Target, the FAD-binding PCMH-type domain of UDP-N-acetylenolpyruvoylglucosamine reductase from Phenylobacterium zucineum: RVGGPADVIFLPEDEDDLAAFLKALPAEVPVTVLGVGSNTLVRDGGVDGVVIRLGKAFAKVEPRGEGRLYAGAAALDAVVAREAGKAGIAGLEFYRGVPGTIGGALVMNAGCYGAETKDVLVEAYALTRAGERLTLSNADLGYSYRKSARAAAEPLIFLGALFEGRPDDPAAIEARMAEITERREKTQPI

Starting binder, a nanobody (VHH): QVQLVESGGGSVQAGGSLRLSCAASGNIDRIYMMGWFRQGPGKEREGVASISTRDGQAYYTDSVKGRFTISQDNAKNTIYLQMNSLKPEDTAMYFCAGADVYFEDVDVQNNYEYWGRGTQVTVSS

This is the structural model for those sequences.
Amino acid sequence: RVGGPADVIFLPEDEDDLAAFLKALPAEVPVTVLGVGSNTLVRDGGVDGVVIRLGKAFAKVEPRGEGRLYAGAAALDAVVAREAGKAGIAGLEFYRGVPGTIGGALVMNAGCYGAETKDVLVEAYALTRAGERLTLSNADLGYSYRKSARAAAEPLIFLGALFEGRPDDPAAIEARMAEITERREKTQPI
Amino acid sequence: QVQLVESGGGSVQAGGSLRLSCAASGNIDRIYMMGWFRQGPGKEREGVASISTRDGQAYYTDSVKGRFTISQDNAKNTIYLQMNSLKPEDTAMYFCAGADVYFEDVDVQNNYEYWGRGTQVTVSS
């Protein structure tokens, strides 16, 4: 029996596996989604219902041509910035300064250094709690400062997103990311 | 800019031990995570263990917990993988990897920027 107060950890193999699991899961069972390597909540105490831990299948980062880049929800923001720069895609450098994953960034409109997720997002891909696929435009997410109205109104499980930046020289992009790295190191308490 | 060189691979009978080494050189000041991956015959490459270079916190995939230990010697810029109670299933090419970001997972290849060429481990039954 899945559901009730027992802790269950589900590690979906891919998006189809996750969707099938959600479709089979009774609607009353609570679901909590953790990003890759984010198991502190489970270690420090129980969580009611099912914990979904998104693994490497959800951490892909793939250039898609014409200044576009796909990133899975479990991909680290800093890794997305790095890979965008290697592909000559400017505009995502700010993710070098954002802790966490793309899934978190989609929920929070995460940003720094004068840029945020809404500035570069084309569309996000999600499942409803019932396991139904959604494609959400930038406008559908209802972004304001550190908030998505859509994500706040409905429990969504983000799968990934498509971003768009501008063509630029990879060396210039790398220089901008190095500057962001330097700022982070100067302002961090260590 | 960063180079990783593995050593210590070889052939051993089941139940035996091996110790892998990975020496890092170049611009290593910003390497926050290092780890070991492996790729067995006909299998996808998978994470084995990782370690934070800053505080030594180690993470392991479930199949090696209790048998493998990752460690580091910061004076030599080297990490190690002590592999005990080896099984034929541990046969793989083992790769050292490094990353300029911190994370607690073991098995996300995209987190790592730098990779060694690998060292073969063969465990006979």
């Amino acid at each position: 029996r899945v559901g009730g107060p027992a802790d269950v950890i589900f590690l979906p193999e891919d998006e189809d596996d996750l969707a099938a699991f959600l479709k089979a899961l009774p609607a009353e069972v609570p679901v909590t989604v953790l990003g890759v390597g984010s198991n502190t909540l489970v270690r420090d105490g129980g969580v009611d219902g099912v914990v979904i831990r998104l693994g490497k299948a959800f951490a892909k980062v793939e250039p898609r041509g014409e200044g576009r880049l796909y990133a899975g929800a479990a991909a680290l923001d800093a890794v997305v910035a790095r890979e965008a720069g290697k592909a000559g895609i400017a505009g995502l450098e700010f993710y070098r300064g954002v802790p966490g994953t793309i899934g978190g960034a989609l929920v929070m409109n995460a940003g720094c250094y004068g840029a945020e997720t809404k500035d570069v997002l084309v569309e996000a891909y999600a499942l409803t709690r019932a396991g139904e696929r959604l494609t959400l435009s930038n406008a559908d997410l209802g972004y304001s400062y550190r908030k998505s109205a859509r994500a706040a109104a409905e429990p969504l499980i983000f799968l990934g997103a498509l971003f768009e930046g501008r063509p630029d020289d990879p060396a210039a992009i790398e220089a901008r990311m190095a500057e962001i790295t330097e700022r982070r190191e100067k302002t961090q308490p260590i | 800019q960063v180079q990783l060189v593995e050593s210590g691979g070889g052939s051993v009978q089941a139940g035996g031990s091996l110790r892998l080494s990975c020496a890092a050189s170049g611009n290593i000041d910003r390497i926050y995570m290092m780890g070991w991956f492996r790729q067995g015959p006909g299998k996808e490459r998978e994470g084995v263990a990782s370690i934070s270079t800053r505080d030594g916190q180690a993470y392991y995939t479930d199949s090696v917990k209790g048998r493998f230990t990752i460690s580091q010697d910061n004076a030599k810029n080297t990490i190690y993988l002590q592999m005990n109670s080896l099984k034929p299933e541990d046969t793989a090419m083992y790769f050292c990897a490094g990353a300029d970001v911190y994370f607690e997972d073991v098995d996300v290849q995209n987190n790592y920027e730098y990779w060694g060429r690998g060292t073969q481990v063969t465990v006979s039954s």

The site on the target included helical residues Val79, Arg82, Glu83, Arg96, Thr181 and Glu185, strand residue Val61, and loop residues Val36, Lys56, Ala59, Leu76 and Ile190. The nanobody engaged it mainly through CDR3, with help from CDR1. Numbering is sequential along each chain, without an antibody scheme.

All structures and binding outcomes here were computed, and none was measured. Each mutant was made from, and compared with, the best design so far, called the template.

## Mutant 1: position 103

With p.Phe103Tyr installed, the nanobody was predicted to be an inferior binder. Phe103 in CDR3 had packed against the target's Leu76, whereas the mutant could not be placed confidently. The added hydroxyl may have been unwelcome against a nonpolar surface.

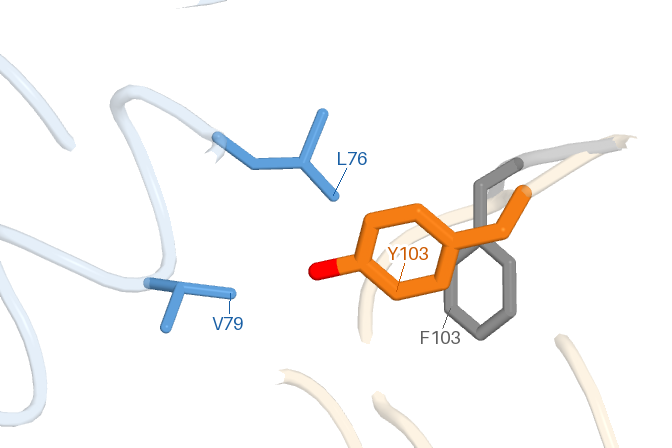
p.Phe103Tyr overlaid on the template's pose near Leu76 and Val79, with the old side chain gray, the new one orange and target residues blue. The close-ups each come from a single predicted structure, whose polar contacts are dashed; the discussion ignores those that don't recur across predictions.

## Mutant 2: position 29

Modelling p.Asp29Ser suggested better binding, and this mutant became the template. Neither side chain at this CDR1 position touched the target consistently, and the binder's Val108 lost its packing on the target's Val36. The contacts did not explain the gain.

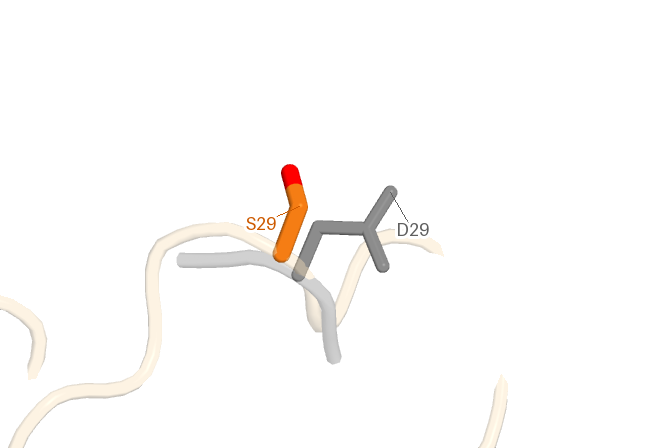
p.Asp29Ser, with no target residue near enough to draw.

## Mutant 3: position 110

The predicted effect of p.Asn110Val was improved engagement, and it joined Ser29 in the template. Asn110 in CDR3 had hydrogen-bonded to the backbone of the target's Ala59. Valine gave that up but packed against the target's Val61, Val79 and Glu83, keeping the backbone hydrogen bond to Arg82. A small hydrophobic side chain probably suited the neighbouring valines better than an amide.

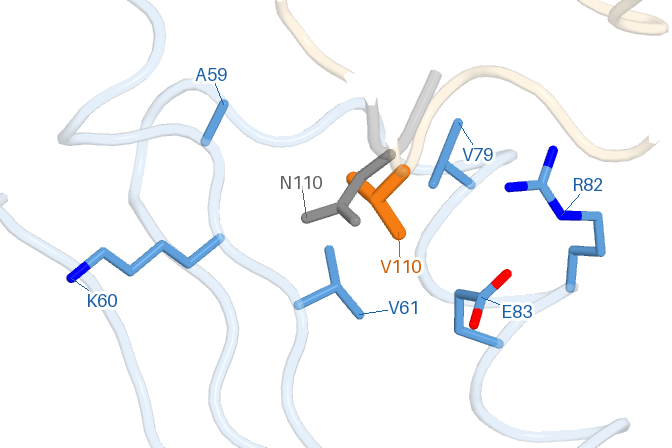
p.Asn110Val with target residues Ala59, Val61, Val79, Arg82 and Glu83.

## Mutant 4: position 54

Carrying p.Arg54Tyr, the binder was expected to attach far less firmly. Arg54 in CDR2 had only grazed the target's Ile190, yet tyrosine left no reliable binding mode. So light a contact did not account for the loss.

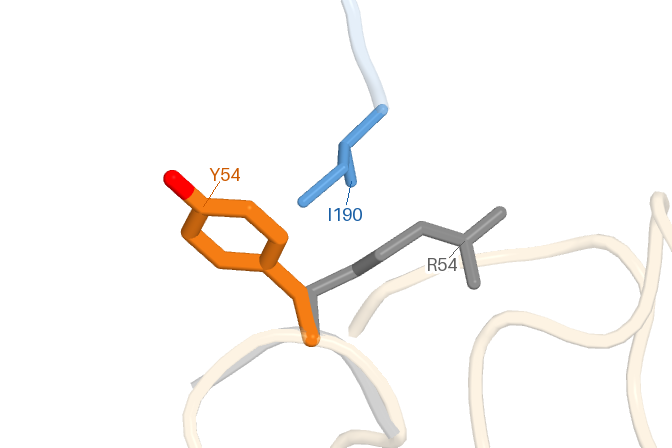
p.Arg54Tyr superposed on the template's pose, beside the target's Ile190.

## Mutant 5: position 107

In the model, p.Asp107Gln left the nanobody much worse at binding. Asp107 in CDR3 had packed on the target's Lys56 and formed a salt bridge with it. Neutral glutamine could not supply that charge pairing, which may be why its complex was uncertain.

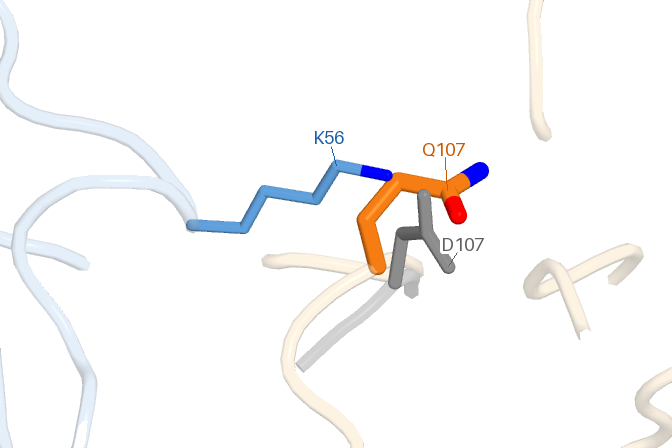
p.Asp107Gln laid onto the template's pose, beside the target's Lys56.

## Mutant 6: position 103

For p.Phe103Arg, computed binding was far worse, and no dependable pose emerged. A flexible, charged side chain had replaced the ring lying on the target's Leu76. As with tyrosine, polarity seemed a poor match for this spot.

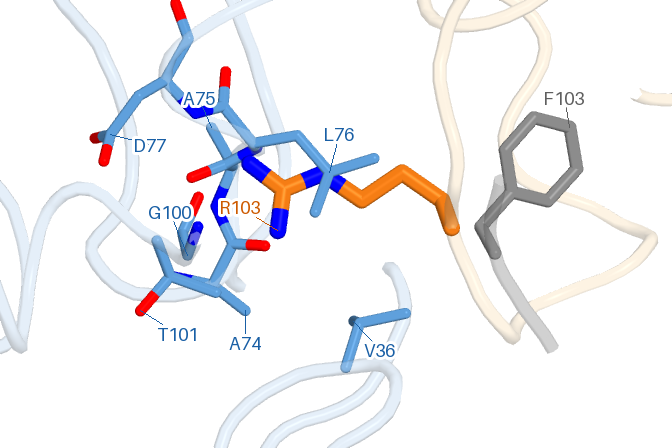
p.Phe103Arg overlaid on the template's pose near the target's Val36, Leu76 and Asp77.

## Mutant 7: position 113

With p.Glu113Leu, the nanobody was predicted to be a roughly equivalent binder, so the template stood. Glu113 in CDR3 had packed on the target's Arg82, and leucine reached Lys86 as well. Elsewhere, the binder's Asp100 gained a backbone hydrogen bond with the target's Arg96, and its Val101 packed on Val79, while its Glu104 lost a hydrogen bond to Asn39. These shifts may have cancelled out.

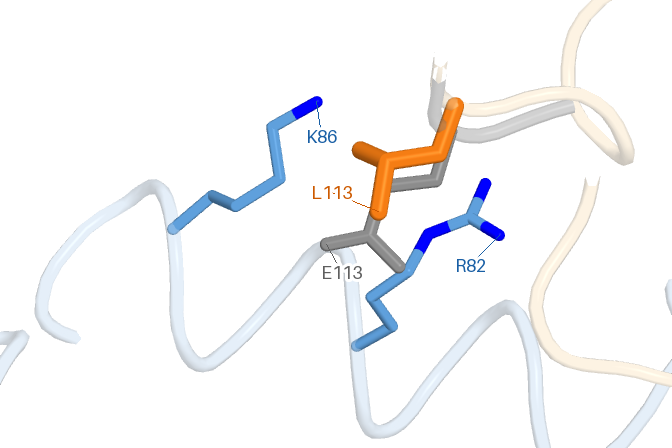
p.Glu113Leu with the target's Arg82 and Lys86.

## Mutant 8: position 104

Calculations on p.Glu104Gln suggested far poorer binding. Glu104 in CDR3 had packed on and hydrogen-bonded to the target's Asn39, while the mutant's placement was unresolved. Glutamine has nearly the same shape, so the charge or the accepting strength of the carboxylate probably mattered.

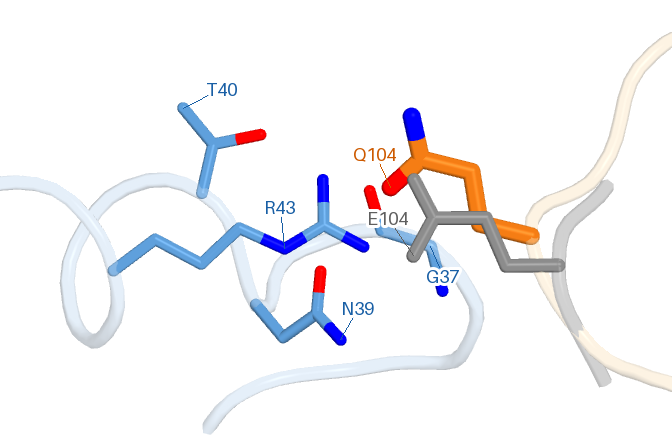
p.Glu104Gln superposed on the template's pose near the target's Gly37, Asn39 and Arg43.

## Mutant 9: position 30

Predicted engagement fell sharply with p.Arg30Leu. Arg30 in CDR1 had packed on the target's Thr181 and Glu185 and made a salt bridge with the latter. The mutant had no convincing pose, plausibly because leucine lacked both the reach and the charge.

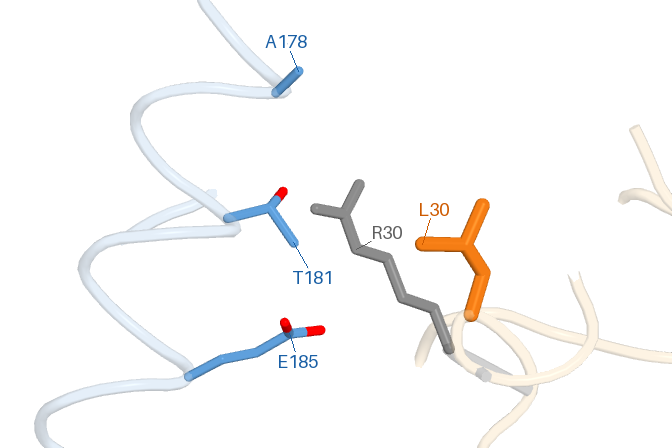
p.Arg30Leu laid onto the template's pose beside the target's Ala178, Thr181 and Glu185.

## Mutant 10: position 103

Carrying p.Phe103Tyr, now alongside Ser29 and Val110, the binder was expected to hold much less firmly. Phenylalanine's packing on the target's Leu76 again gave way to an uncertain complex. The hydroxyl's cost, whether from bulk or polarity, thus appeared in both backgrounds.

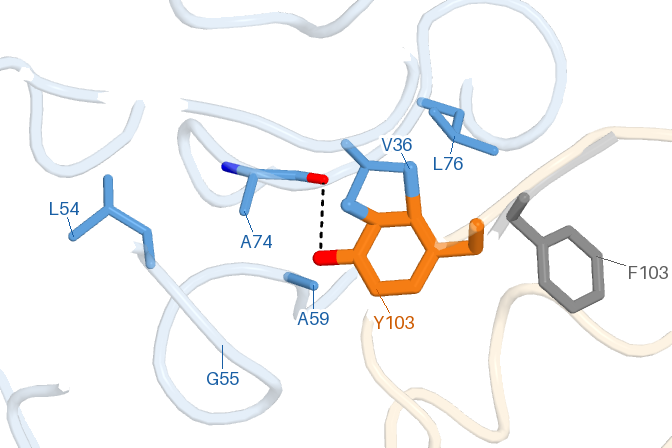
p.Phe103Tyr with the target's Val36, Ala59, Ala74 and Leu76.

## Mutant 11: position 107

In the model, p.Asp107Asn made binding far worse, with no trustworthy pose. Asparagine preserved aspartate's size but could not form its salt bridge to the target's Lys56. Together with the glutamine result, this pointed to a need for negative charge.

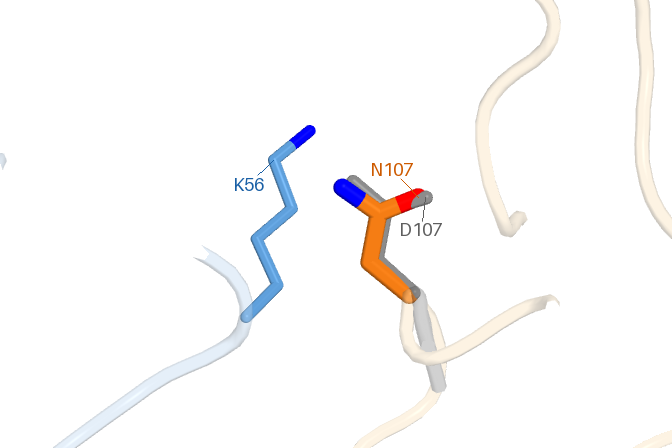
p.Asp107Asn overlaid on the template's pose next to the target's Lys56.

## Mutant 12: position 113

The p.Glu113Tyr variant was computed to bind worse. Tyrosine kept glutamate's packing on the target's Arg82 and added Lys86, just as leucine had without penalty. Lost charge alone was therefore an unlikely cause. The bulky ring may have fitted less well, though the contacts did not show it.

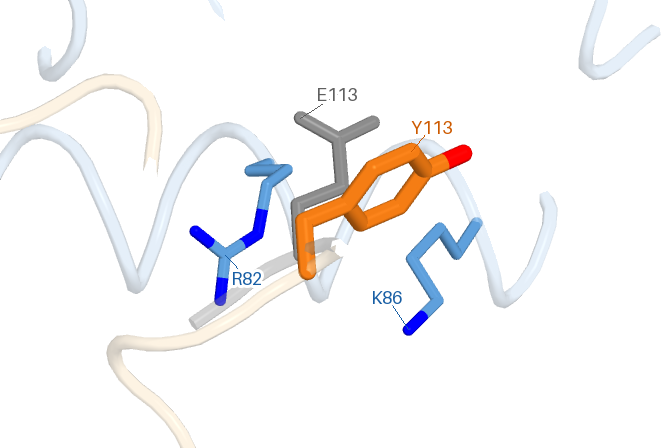
p.Glu113Tyr with the target's Arg82 and Lys86.

## Mutant 13: position 111

With p.Asn111Leu in place, the nanobody was predicted to be a far inferior binder, and its position on the target was unclear. Asn111 in CDR3 had made a backbone hydrogen bond with the target's Arg82. Leucine could in principle do the same, so asparagine may have been supporting the loop's shape.

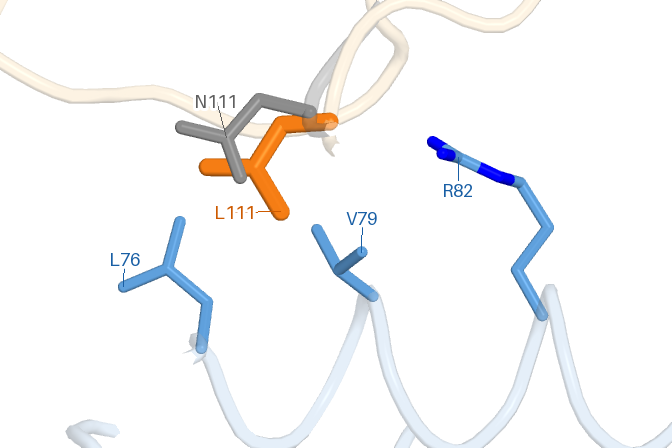
p.Asn111Leu superposed on the template's pose near the target's Leu76, Val79 and Arg82.

## Mutant 14: position 30

Modelling p.Arg30His suggested much poorer binding and yielded no settled complex. Histidine is shorter than arginine and mostly neutral. Like leucine, it probably could not replace the salt bridge to the target's Glu185 or the packing on Thr181.

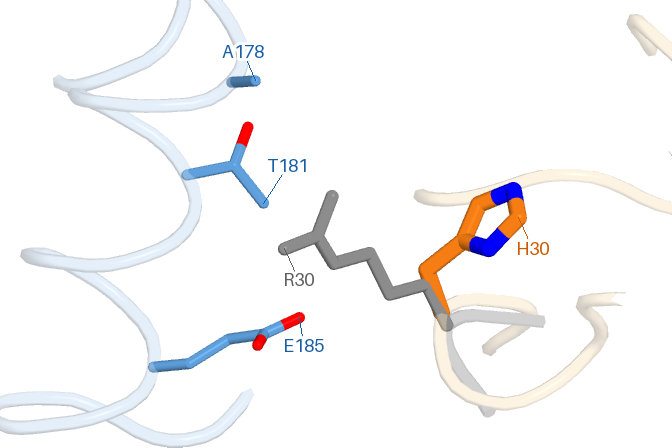
p.Arg30His laid onto the template's pose beside the target's Ala178, Thr181 and Glu185.

## Mutant 15: position 100

The computed effect of p.Asp100Thr was greatly reduced engagement. Asp100 in CDR3 had formed salt bridges with the target's Arg82 and Arg96. Threonine offered no countercharge to these arginines, a likely reason the mutant could not be positioned reliably.

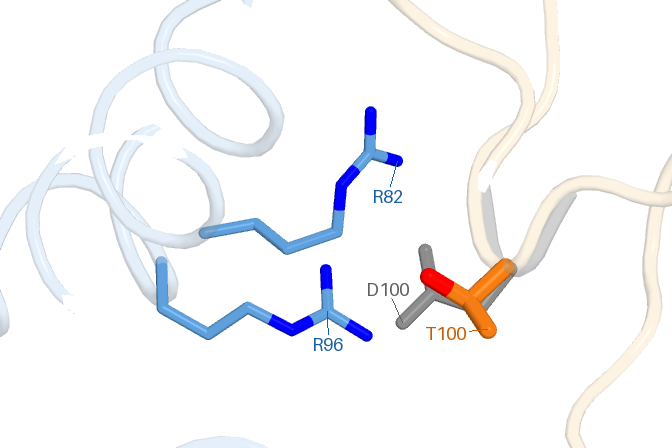
p.Asp100Thr overlaid on the template's pose with the target's Arg82 and Arg96.

## Mutant 16: position 32

Carrying p.Tyr32Ser, the binder was expected to attach far more weakly, and its pose was doubtful. Tyr32 in CDR1 had rested against the target's Ile190. Serine was presumably too small and polar to cover that hydrophobic side chain.

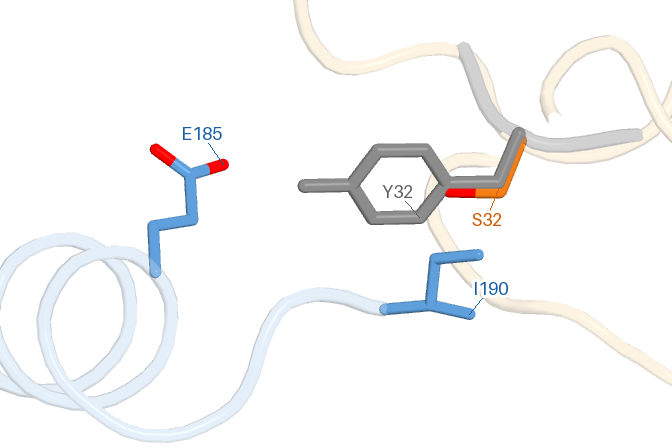
p.Tyr32Ser superposed on the template's pose near the target's Glu185 and Ile190.

## Mutant 17: position 112

In the model, p.Tyr112Asp left the nanobody far worse at binding, without a credible pose. Tyr112 in CDR3 had merely brushed the target's Arg82, which did little to explain the drop. Its ring may have helped organise the binder's own loop.

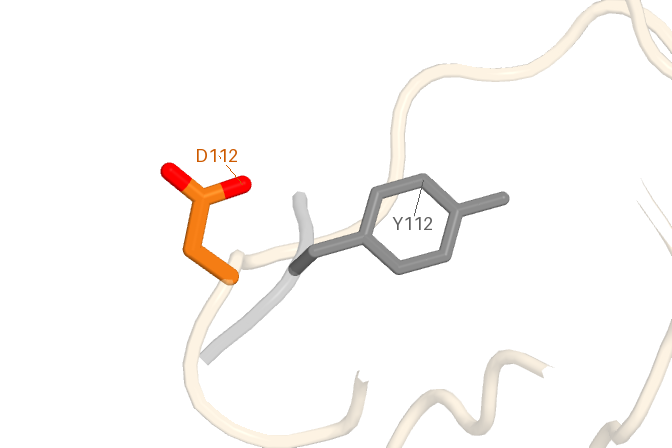
p.Tyr112Asp, with no target residue close enough to show.

## Mutant 18: position 102

The p.Tyr102Arg variant was predicted to bind better and became the template. Tyr102 in CDR3 had made only marginal contact with the target's Leu76, and arginine had no consistent partner on the target. Any benefit was presumably indirect, as the contacts offered no explanation.

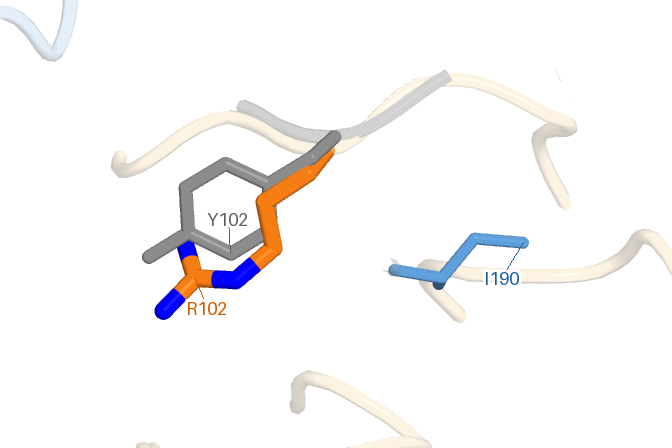
p.Tyr102Arg with the target's Ile190.

## Final design and target preferences

The best design overall carried p.Asp29Ser + p.Asn110Val + p.Tyr102Arg. It was predicted to bind far better than the starting nanobody, although its modelled interface was only moderately confident.

Final sequence: QVQLVESGGGSVQAGGSLRLSCAASGNISRIYMMGWFRQGPGKEREGVASISTRDGQAYYTDSVKGRFTISQDNAKNTIYLQMNSLKPEDTAMYFCAGADVRFEDVDVQVNYEYWGRGTQVTVSS

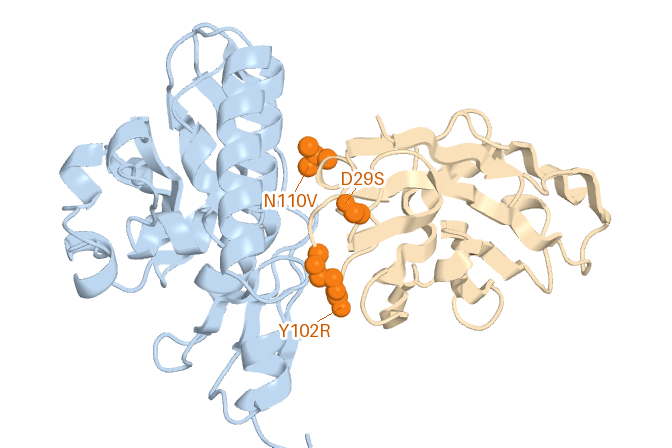
The final complex, with the target pale blue, the binder pale orange and the side chains that differ from the start as orange spheres.

The predictions favored complementary charges on the binder: Arg30 against the target's Glu185, Asp100 against Arg82 and Arg96, and Asp107 against Lys56. Every uncharged replacement tried at these positions was heavily penalised. The binder's Glu104 was also preferred over glutamine, although in the final model it packed on the target's Gly37 instead of Asn39.

For the target's nonpolar surfaces, the predictions favored the binder's Phe103 on Leu76, a small hydrophobe such as Val110 against Val61 and Val79, and the ring of Tyr32, which had covered Ile190 in an earlier template. The binder's Asp105 and Val108 added packing but were never varied. Ser29 and Arg102 were favored despite lacking steady contacts, and position 113 accepted glutamate or leucine.

The changes to avoid, by these predictions, were neutralising the paired charges, adding polarity at position 103 and placing tyrosine at 113. The binder's Arg54, Asn111 and Tyr112 were also best kept, since replacing them was costly even though their contacts were light or ran through the backbone.